# Substitutions in a minibinder against a YopX domain protein

The target is a YopX protein domain-containing protein from Lactobacillaceae.

Target sequence: MNRQIKFRGYVKDISEFGDDVVPHKGHFVFGNLIHVKAFSYIVGEMVEANDEYATLEYWKPVDNENIDEFTGLKDRNGKEIYEGDILAWHSNIYRKQDWVGLVTYRGAGFAVQESGKARSTSGWLECASREGSNIVEIIGNVHENPELLEADK

Starting minibinder: MRRVYVLDNVSIILEKIGGRYYNLIEFRREDGSTRTLSPRNPLTKKEIERMAATFVENGFVLVEN

Backbone model:
């Protein structure tokens, strides 16, 4: 599997984006990831580099717990699925209740932790990888919609 | 305003230029030369103050204020 390696960062206070050129969609900045000691930045492209300095297109400091990796997969609407996204699985037979789960990285890969269950599975993401049978939909994310994961709604 | 925080070979520089706040990072090599990582975008004052607190919590020492 050859997925694009990229990240998004959640910035709780959207006013921290200001009016500057840092590209964002709502609370999320997208790009590459660098670490400097214990700190993380979501960064754009390197636009200049020599022996004395390197210049990045942009950067945004983001807390480590707010960094989500791209899974390489898209939901049924073509939206890119990131770690931290909350997915709904829509049953074609019965439409009374959607199944809900959180995209996590566990062990050696991405998986979905189903709400109300102790185990995680990659089955939902395997569904998203198949053309013509993708029934998963992004309905939120852990940063903005943690209530969607509550088993006792 | 200009503040410099140091840990090992890394210097984190926070400075205000033309009413805007910037963060730069200098990496010192064994021969004493440095390389600076510098983005084009400013940061907000709120971000800079939050970062400053986090630097100290993670072992950086303020050496210039």
């Amino acid at each position: 599997m050859n997925r694009q390696i990229k990240f998004r960062g959640y910035v709780k206070d959207i006013s921290e984006f200001g009016d500057d050129v840092v590209p964002h969609k709502g609370h999320f900045v997208f790009g590459n990831l660098i670490h400097v000691k214990a700190f993380s930045y979501i960064v754009g492209e390197m636009v200049e580099a020599n022996d004395e300095y390197a210049t990045l297109e942009y950067w945004k400091p983001v807390d480590n717990e707010n960094i989500d990796e791209f899974t390489g997969l898209k939901d049924r609407n073509g939206k890119e699925i990131y770690e931290g996204d909350i997915l709904a699985w829509h049953s074609n037979i019965y439409r009374k209740q959607d199944w809900v789960g959180l995209v996590t990285y566990r062990g050696a890969g991405f998986a979905v932790q189903e709400s109300g269950k102790a185990r995680s599975t990659s089955g939902w993401l395997e569904c998203a990888s198949r053309e013509g049978s993708n029934i998963v939909e992004i309905i939120g994310n852990v940063h903005e919609n943690p209530e969607l994961l509550e088993a006792d709604k | 305003m200009r503040r410099v925080y140091v840990l090992d070979n890394v210097s984190i520089i926070l400075e205000k230029i033309g009413g805007r706040y910037y963060n730069l990072i200098e990496f010192r090599r064994e021969d004493g030369s440095t390389r600076t990582l510098s983005p084009r975008n400013p940061l907000t004052k709120k971000e800079i103050e939050r970062m400053a607190a986090t630097f100290v919590e993670n072992g950086f020492v303020l050496v210039e204020n």

Nothing here comes from measurement; every structure and every outcome is computed.

## 1. L37W+P39W+K46Y

Is L37W+P39W+K46Y expected to give better affinity than the starting design has?

Prediction: No, poorer affinity. The binder's Leu37 and Pro39, on its fourth strand, together cover target Ala54, Leu56, Tyr58 and Trp59, while its Lys46 forms a salt bridge with target Asp13. The mutant cannot be placed reliably on the target. Two tryptophans may crowd the strand, and tyrosine removes a useful-looking charge, but these effects cannot be separated.

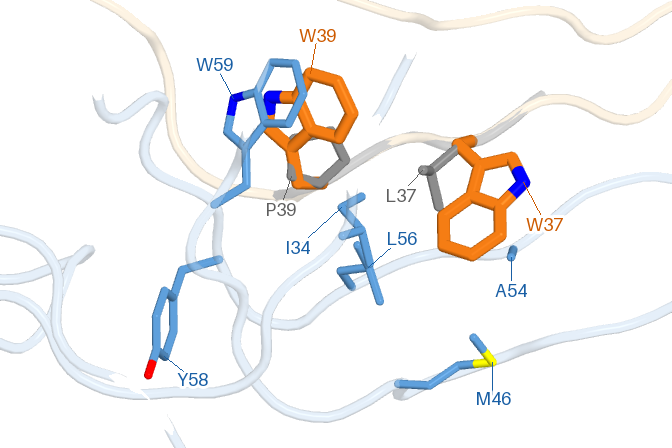
L37W and P39W, with old side chains in gray, new ones in orange and target residues, including Leu56, Tyr58 and Trp59, in blue. The close-ups each come from a single predicted structure, whose polar contacts are dashed; the text goes by what most predictions agree on, which may be fewer bonds.

## 2. R29M+L43Y+F55L

If we swap in R29M+L43Y+F55L, does the modelled hold on the target change?

Prediction: Yes, it loosens. In the starting binder, Arg29 hydrogen-bonds to the backbone of target Asp51, Leu43 rests on target Pro61, and Phe55 meets target Phe39. Methionine cannot donate that hydrogen bond, and the other substitutions reshape nonpolar contacts. With no dependable model of the mutant complex, the cause stays open.

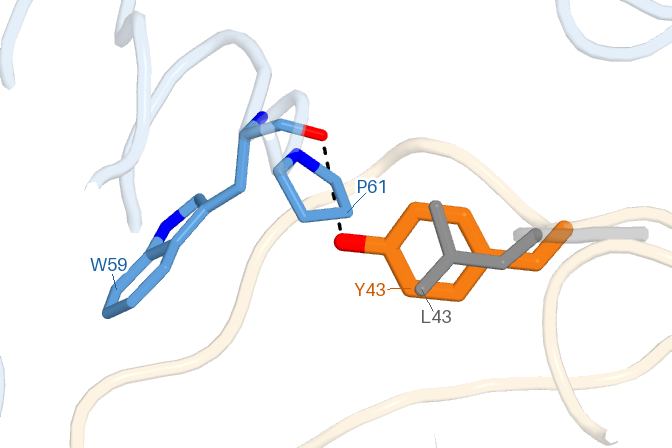
L43Y beside target Trp59 and Pro61.

## 3. S38N+L43Y+E47R

Is S38N+L43Y+E47R positive, negative or null for predicted affinity?

Prediction: Strongly negative, most likely. Binder Ser38 pairs through its backbone with target Ala54 and Leu56, binder Leu43 touches target Pro61, and binder Glu47 forms a salt bridge with target Lys60. The mutant's binding arrangement is uncertain. L43Y also appears in mutant 2, which makes it a suspect, but neither mutant isolates it.

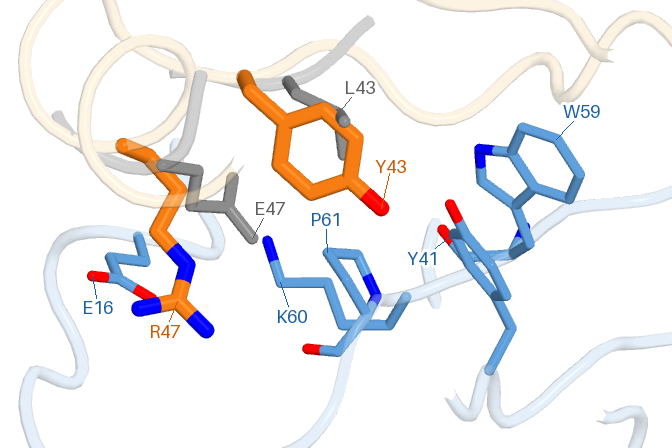
E47R and L43Y, laid onto the earlier design's pose, near target Glu16, Lys60 and Pro61.

## 4. L7Y

Is L7Y likely to hurt the modelled interaction?

Prediction: No, it probably stays the same. Leu7, on the binder's first strand, lies against target Lys37, and tyrosine does likewise. Either side chain seems an adequate partner for the lysine's hydrocarbon stem.

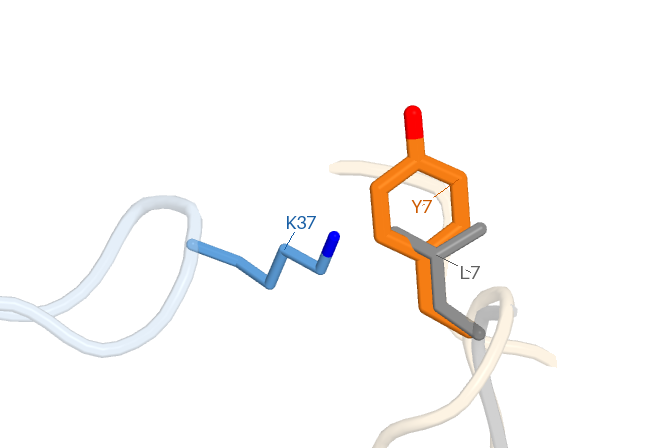
L7Y next to target Lys37.

## 5. T36I

Is the T36I mutant computed to bind more strongly than the running best?

Prediction: No, about equally. Binder Thr36 makes backbone hydrogen bonds with target Glu52 and Ala54. Isoleucine, also branched and suited to a strand, keeps them and adds contact with target Tyr53. However, binder Arg35 leaves that tyrosine and binder Arg29 loses its hydrogen bond, so gains and losses may cancel. The starting design remains the running best.

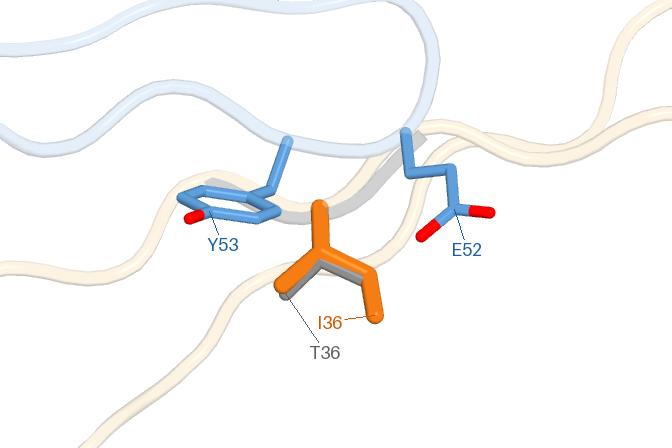
T36I with target Glu52 and Tyr53.

## 6. N9E+R35F+T54L

Is N9E+R35F+T54L predicted to be affinity-enhancing, affinity-reducing or neutral?

Prediction: Affinity-enhancing. The binder's loop residue Asn9 only grazes target Lys37, whereas Glu9 forms a salt bridge with it. On the binder's fourth strand, Phe35 gives up arginine's hydrogen bond to the backbone of target Asn50, but keeps contact with target Asp51, Glu52 and Tyr53 and extends to Ala54. Binder Leu54 touches target Phe39, as threonine does. This comparison credits no single substitution, and all three pass into the running best.

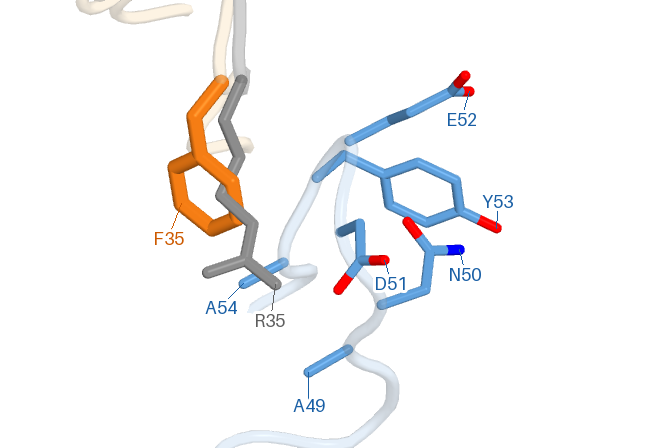
R35F against the target stretch from Ala49 to Ala54.

## 7. L54T

Does L54T give better predicted affinity than the running best has?

Prediction: Yes, far better. Leu54, on the binder's helix, presses on target Phe39, while the restored threonine hardly reaches it. Contacts alone do not explain the gain; perhaps leucine crowds the ring. The result implies that mutant 6 owes its advantage to N9E, R35F or both. The running best is now N9E+R35F.

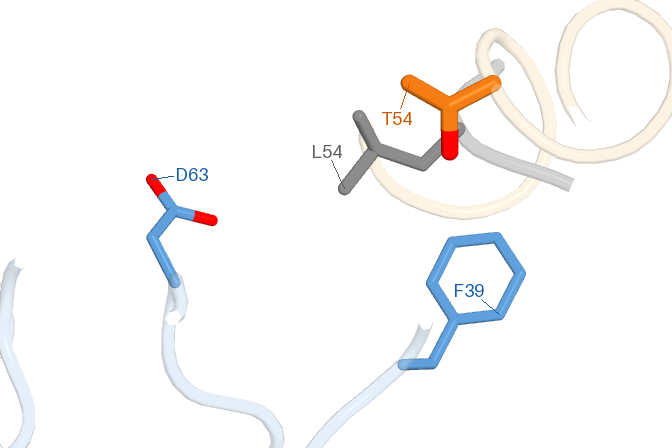
L54T near target Phe39 and Asp63.

## 8. F60I

With F60I swapped in, is the binder expected to hold the target any differently?

Prediction: Yes, less firmly. Phe60, in a binder loop, touches both Lys37 and Phe39 of the target. Isoleucine reaches only Phe39, and the salt bridge from binder Glu9 to target Lys37 disappears too. New contacts elsewhere apparently do not make up for the broad ring, so Phe60 stays.

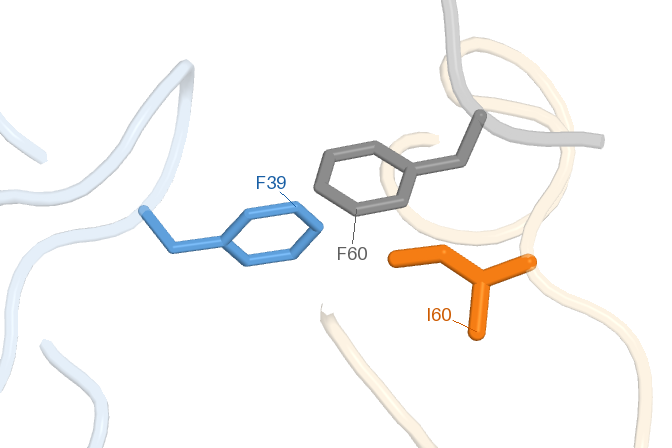
F60I beside target Phe39, with the old binder laid onto the new pose.

## 9. F55W

How does F55W rate for computed affinity: positive, negative or null?

Prediction: Negative, most likely. Either ring at this position on the binder's helix meets target Phe39. With tryptophan, some contacts appear elsewhere, while binder Pro39 loses touch with target Tyr58. The larger ring may shift how the binder sits, though the contacts give no clear cause.

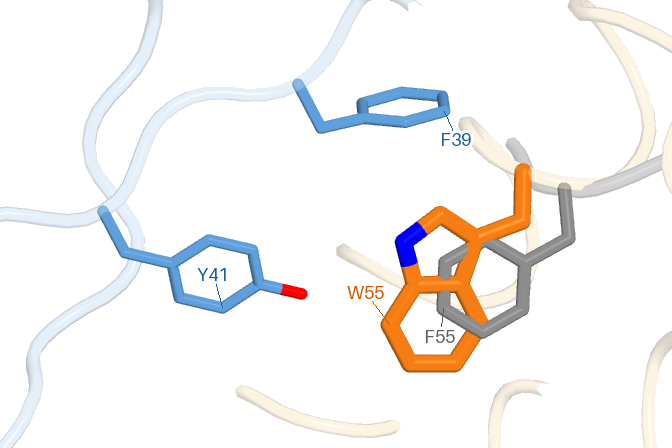
F55W with target Phe39 and Tyr41.

## 10. I25M

Should we expect I25M to hurt the interaction?

Prediction: No, it is probably unchanged. Ile25, on the binder's third strand, sits against target Val36, Tyr41 and Trp59, and methionine reaches the same residues. This largely nonpolar patch seems to accept a branched or a flexible hydrophobic side chain. The running best keeps Ile25.

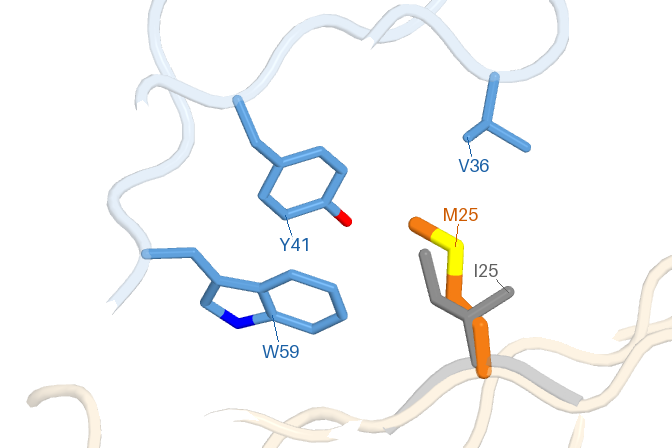
I25M among target Val36, Tyr41 and Trp59.

## 11. T44S

Is the T44S mutant predicted to be a stronger binder than the running best?

Prediction: No, roughly equivalent. The binder's loop residue Thr44 leans on target Glu16, which serine, lacking the methyl group, only brushes. Binder Ile25 also slips off target Tyr41. Neither loss appears to matter much, and Thr44 is retained.

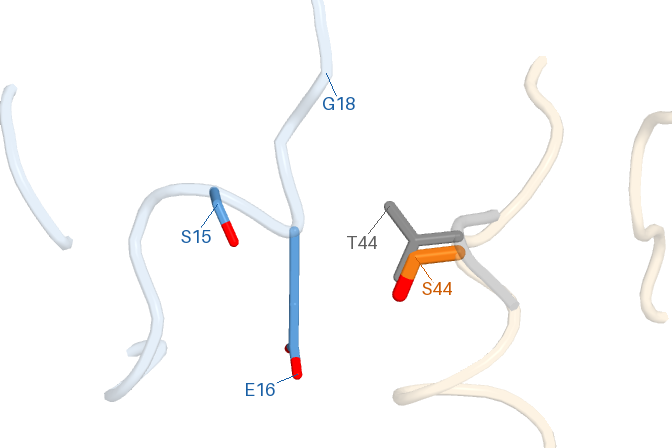
T44S near target Ser15, Glu16 and Gly18.

## 12. E47R

Does the modelled E47R mutant class as affinity-enhancing, affinity-reducing or neutral?

Prediction: Affinity-reducing. Glu47, on the binder's helix, lies close to the like-charged target Glu16 but pairs with target Lys60. Arginine trades that pairing for salt bridges to target Glu16 and Asp63 and a hydrogen bond to the backbone of target Pro61. These attractive contacts do not explain the decline. The lysine pairing may be worth more, or a positive charge near that lysine may be costly.

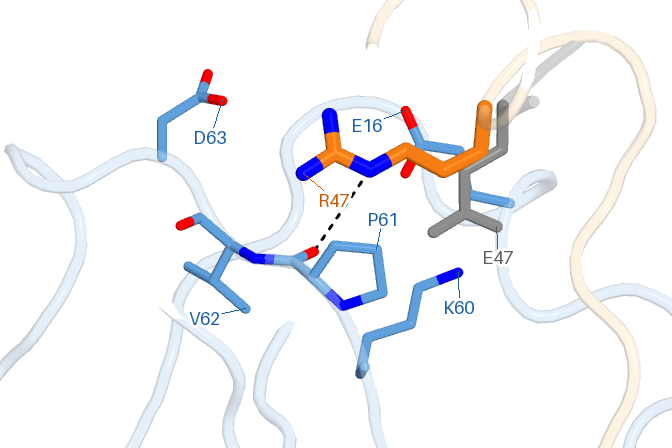
E47R among target Glu16, Lys60, Pro61 and Asp63.

## 13. F35Y

Does F35Y raise computed affinity above that of the running best?

Prediction: No, affinity is far poorer. Like Phe35, binder Tyr35 lies along target Asp51 to Ala54, and it adds hydrogen bonds to the target backbone at Asn50, Tyr53 and Ala54. The loss is therefore not evident from the contacts. One possibility is that the hydroxyl must shed water and squeeze into a tight turn, costing more than its bonds repay.

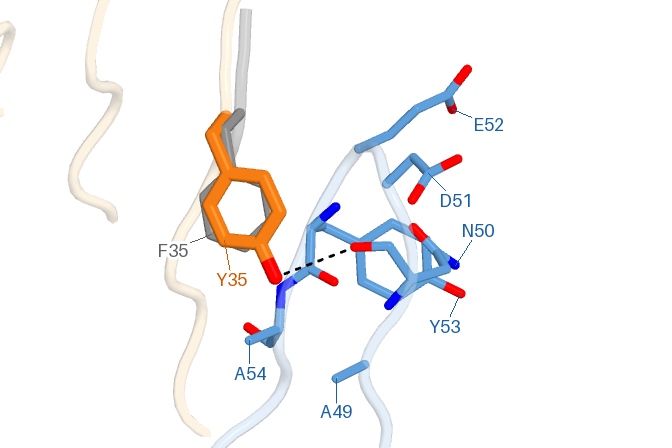
F35Y alongside target residues Ala49 to Ala54.

## 14. P39A

If we swap in P39A, does the binder's predicted grip change?

Prediction: Yes, it holds on better. Pro39 ends the binder's fourth strand and touches target Tyr58 and Trp59. Alanine keeps both contacts and also reaches target Leu56. Its two neighbours in the binder hydrogen-bond to that leucine's backbone, so removing proline's rigid ring may let the paired strands settle more comfortably. P39A joins the running best.

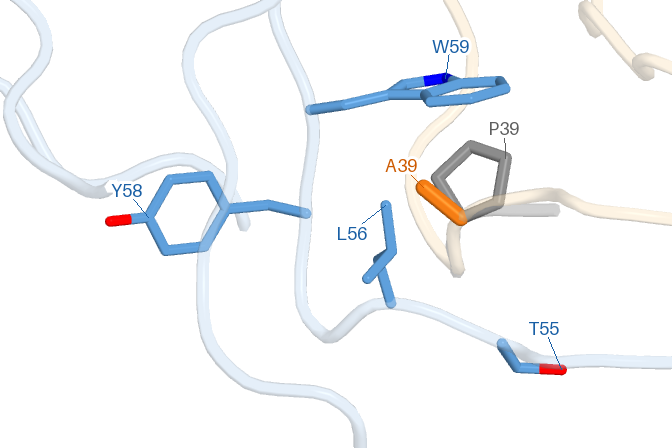
P39A with target Leu56, Tyr58 and Trp59.

## 15. N23L

Is the expected effect of N23L on affinity positive, negative or null?

Prediction: Null, most likely. Asn23, on the binder's third strand, hydrogen-bonds to target Tyr41 and touches target Trp59. Leucine lies against both rings, so nonpolar contact plausibly compensates for the lost bond. Asn23 stays.

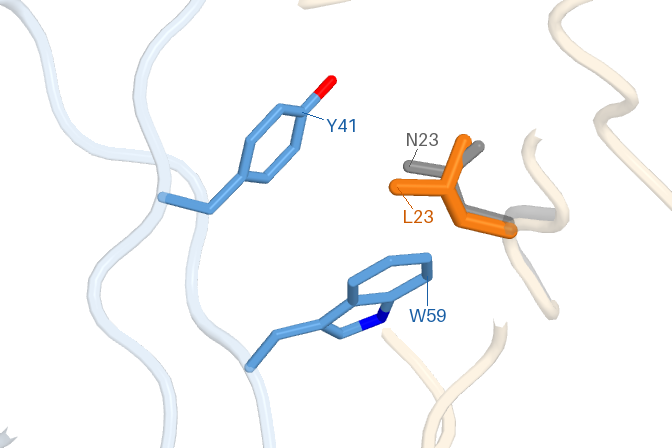
N23L beside target Tyr41 and Trp59.

## 16. A39Y

Is A39Y likely to harm the computed interaction?

Prediction: Yes, probably severely. Binder Ala39 touches target Leu56, Tyr58 and Trp59, but tyrosine keeps only Trp59. The hydrogen bond from binder Asn23 to target Tyr41 also goes, as does the contact of binder Arg40 with target Val47. A large ring seems unable to fit where the methyl group does, consistent with mutant 1, which includes P39W.

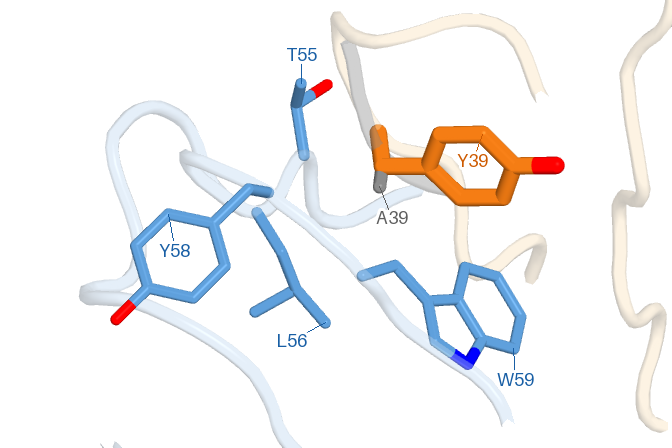
A39Y near target Leu56, Tyr58 and Trp59.

## What this target wants from a binder

The overall best is mutant 14, carrying N9E+R35F+P39A, and it is predicted to bind far better than the start.

Final sequence: MRRVYVLDEVSIILEKIGGRYYNLIEFRREDGSTFTLSARNPLTKKEIERMAATFVENGFVLVEN

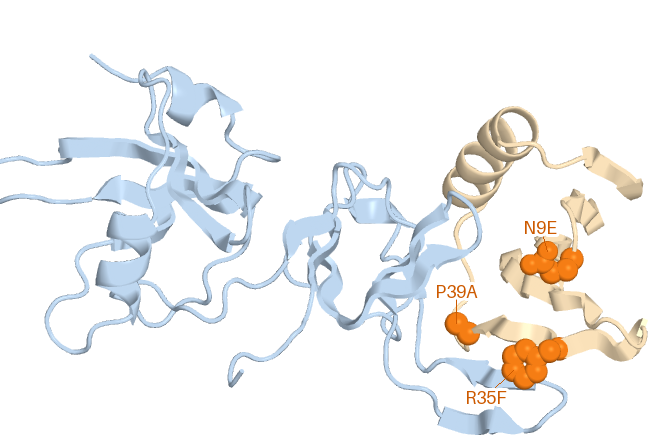
The final complex, with the target in pale blue, the binder in pale orange and the side chains changed by N9E+R35F+P39A as orange spheres.

The predictions favor a binder whose residues 36, 38 and 40 pair backbone to backbone with target Glu52, Ala54 and Leu56. Along that binder strand, they prefer phenylalanine to tyrosine at 35 and a small alanine at 39. Binder Leu37 and Ile25 cover the nonpolar surface around target Trp59.

Around target Phe39, the favored binder has phenylalanines at 55 and 60 and threonine at 54. Its Asp8 and Glu9 pair with target Lys37, and its Glu47 with target Lys60. Binder positions 7, 23, 25, 36 and 44 each tolerate the one alternative tried.

The predictions argue against tyrosine at binder positions 35 or 39, arginine at 47, leucine at 54, tryptophan at 55 and isoleucine at 60. As F35Y and E47R show, extra hydrogen bonds or salt bridges need not bring better predicted binding.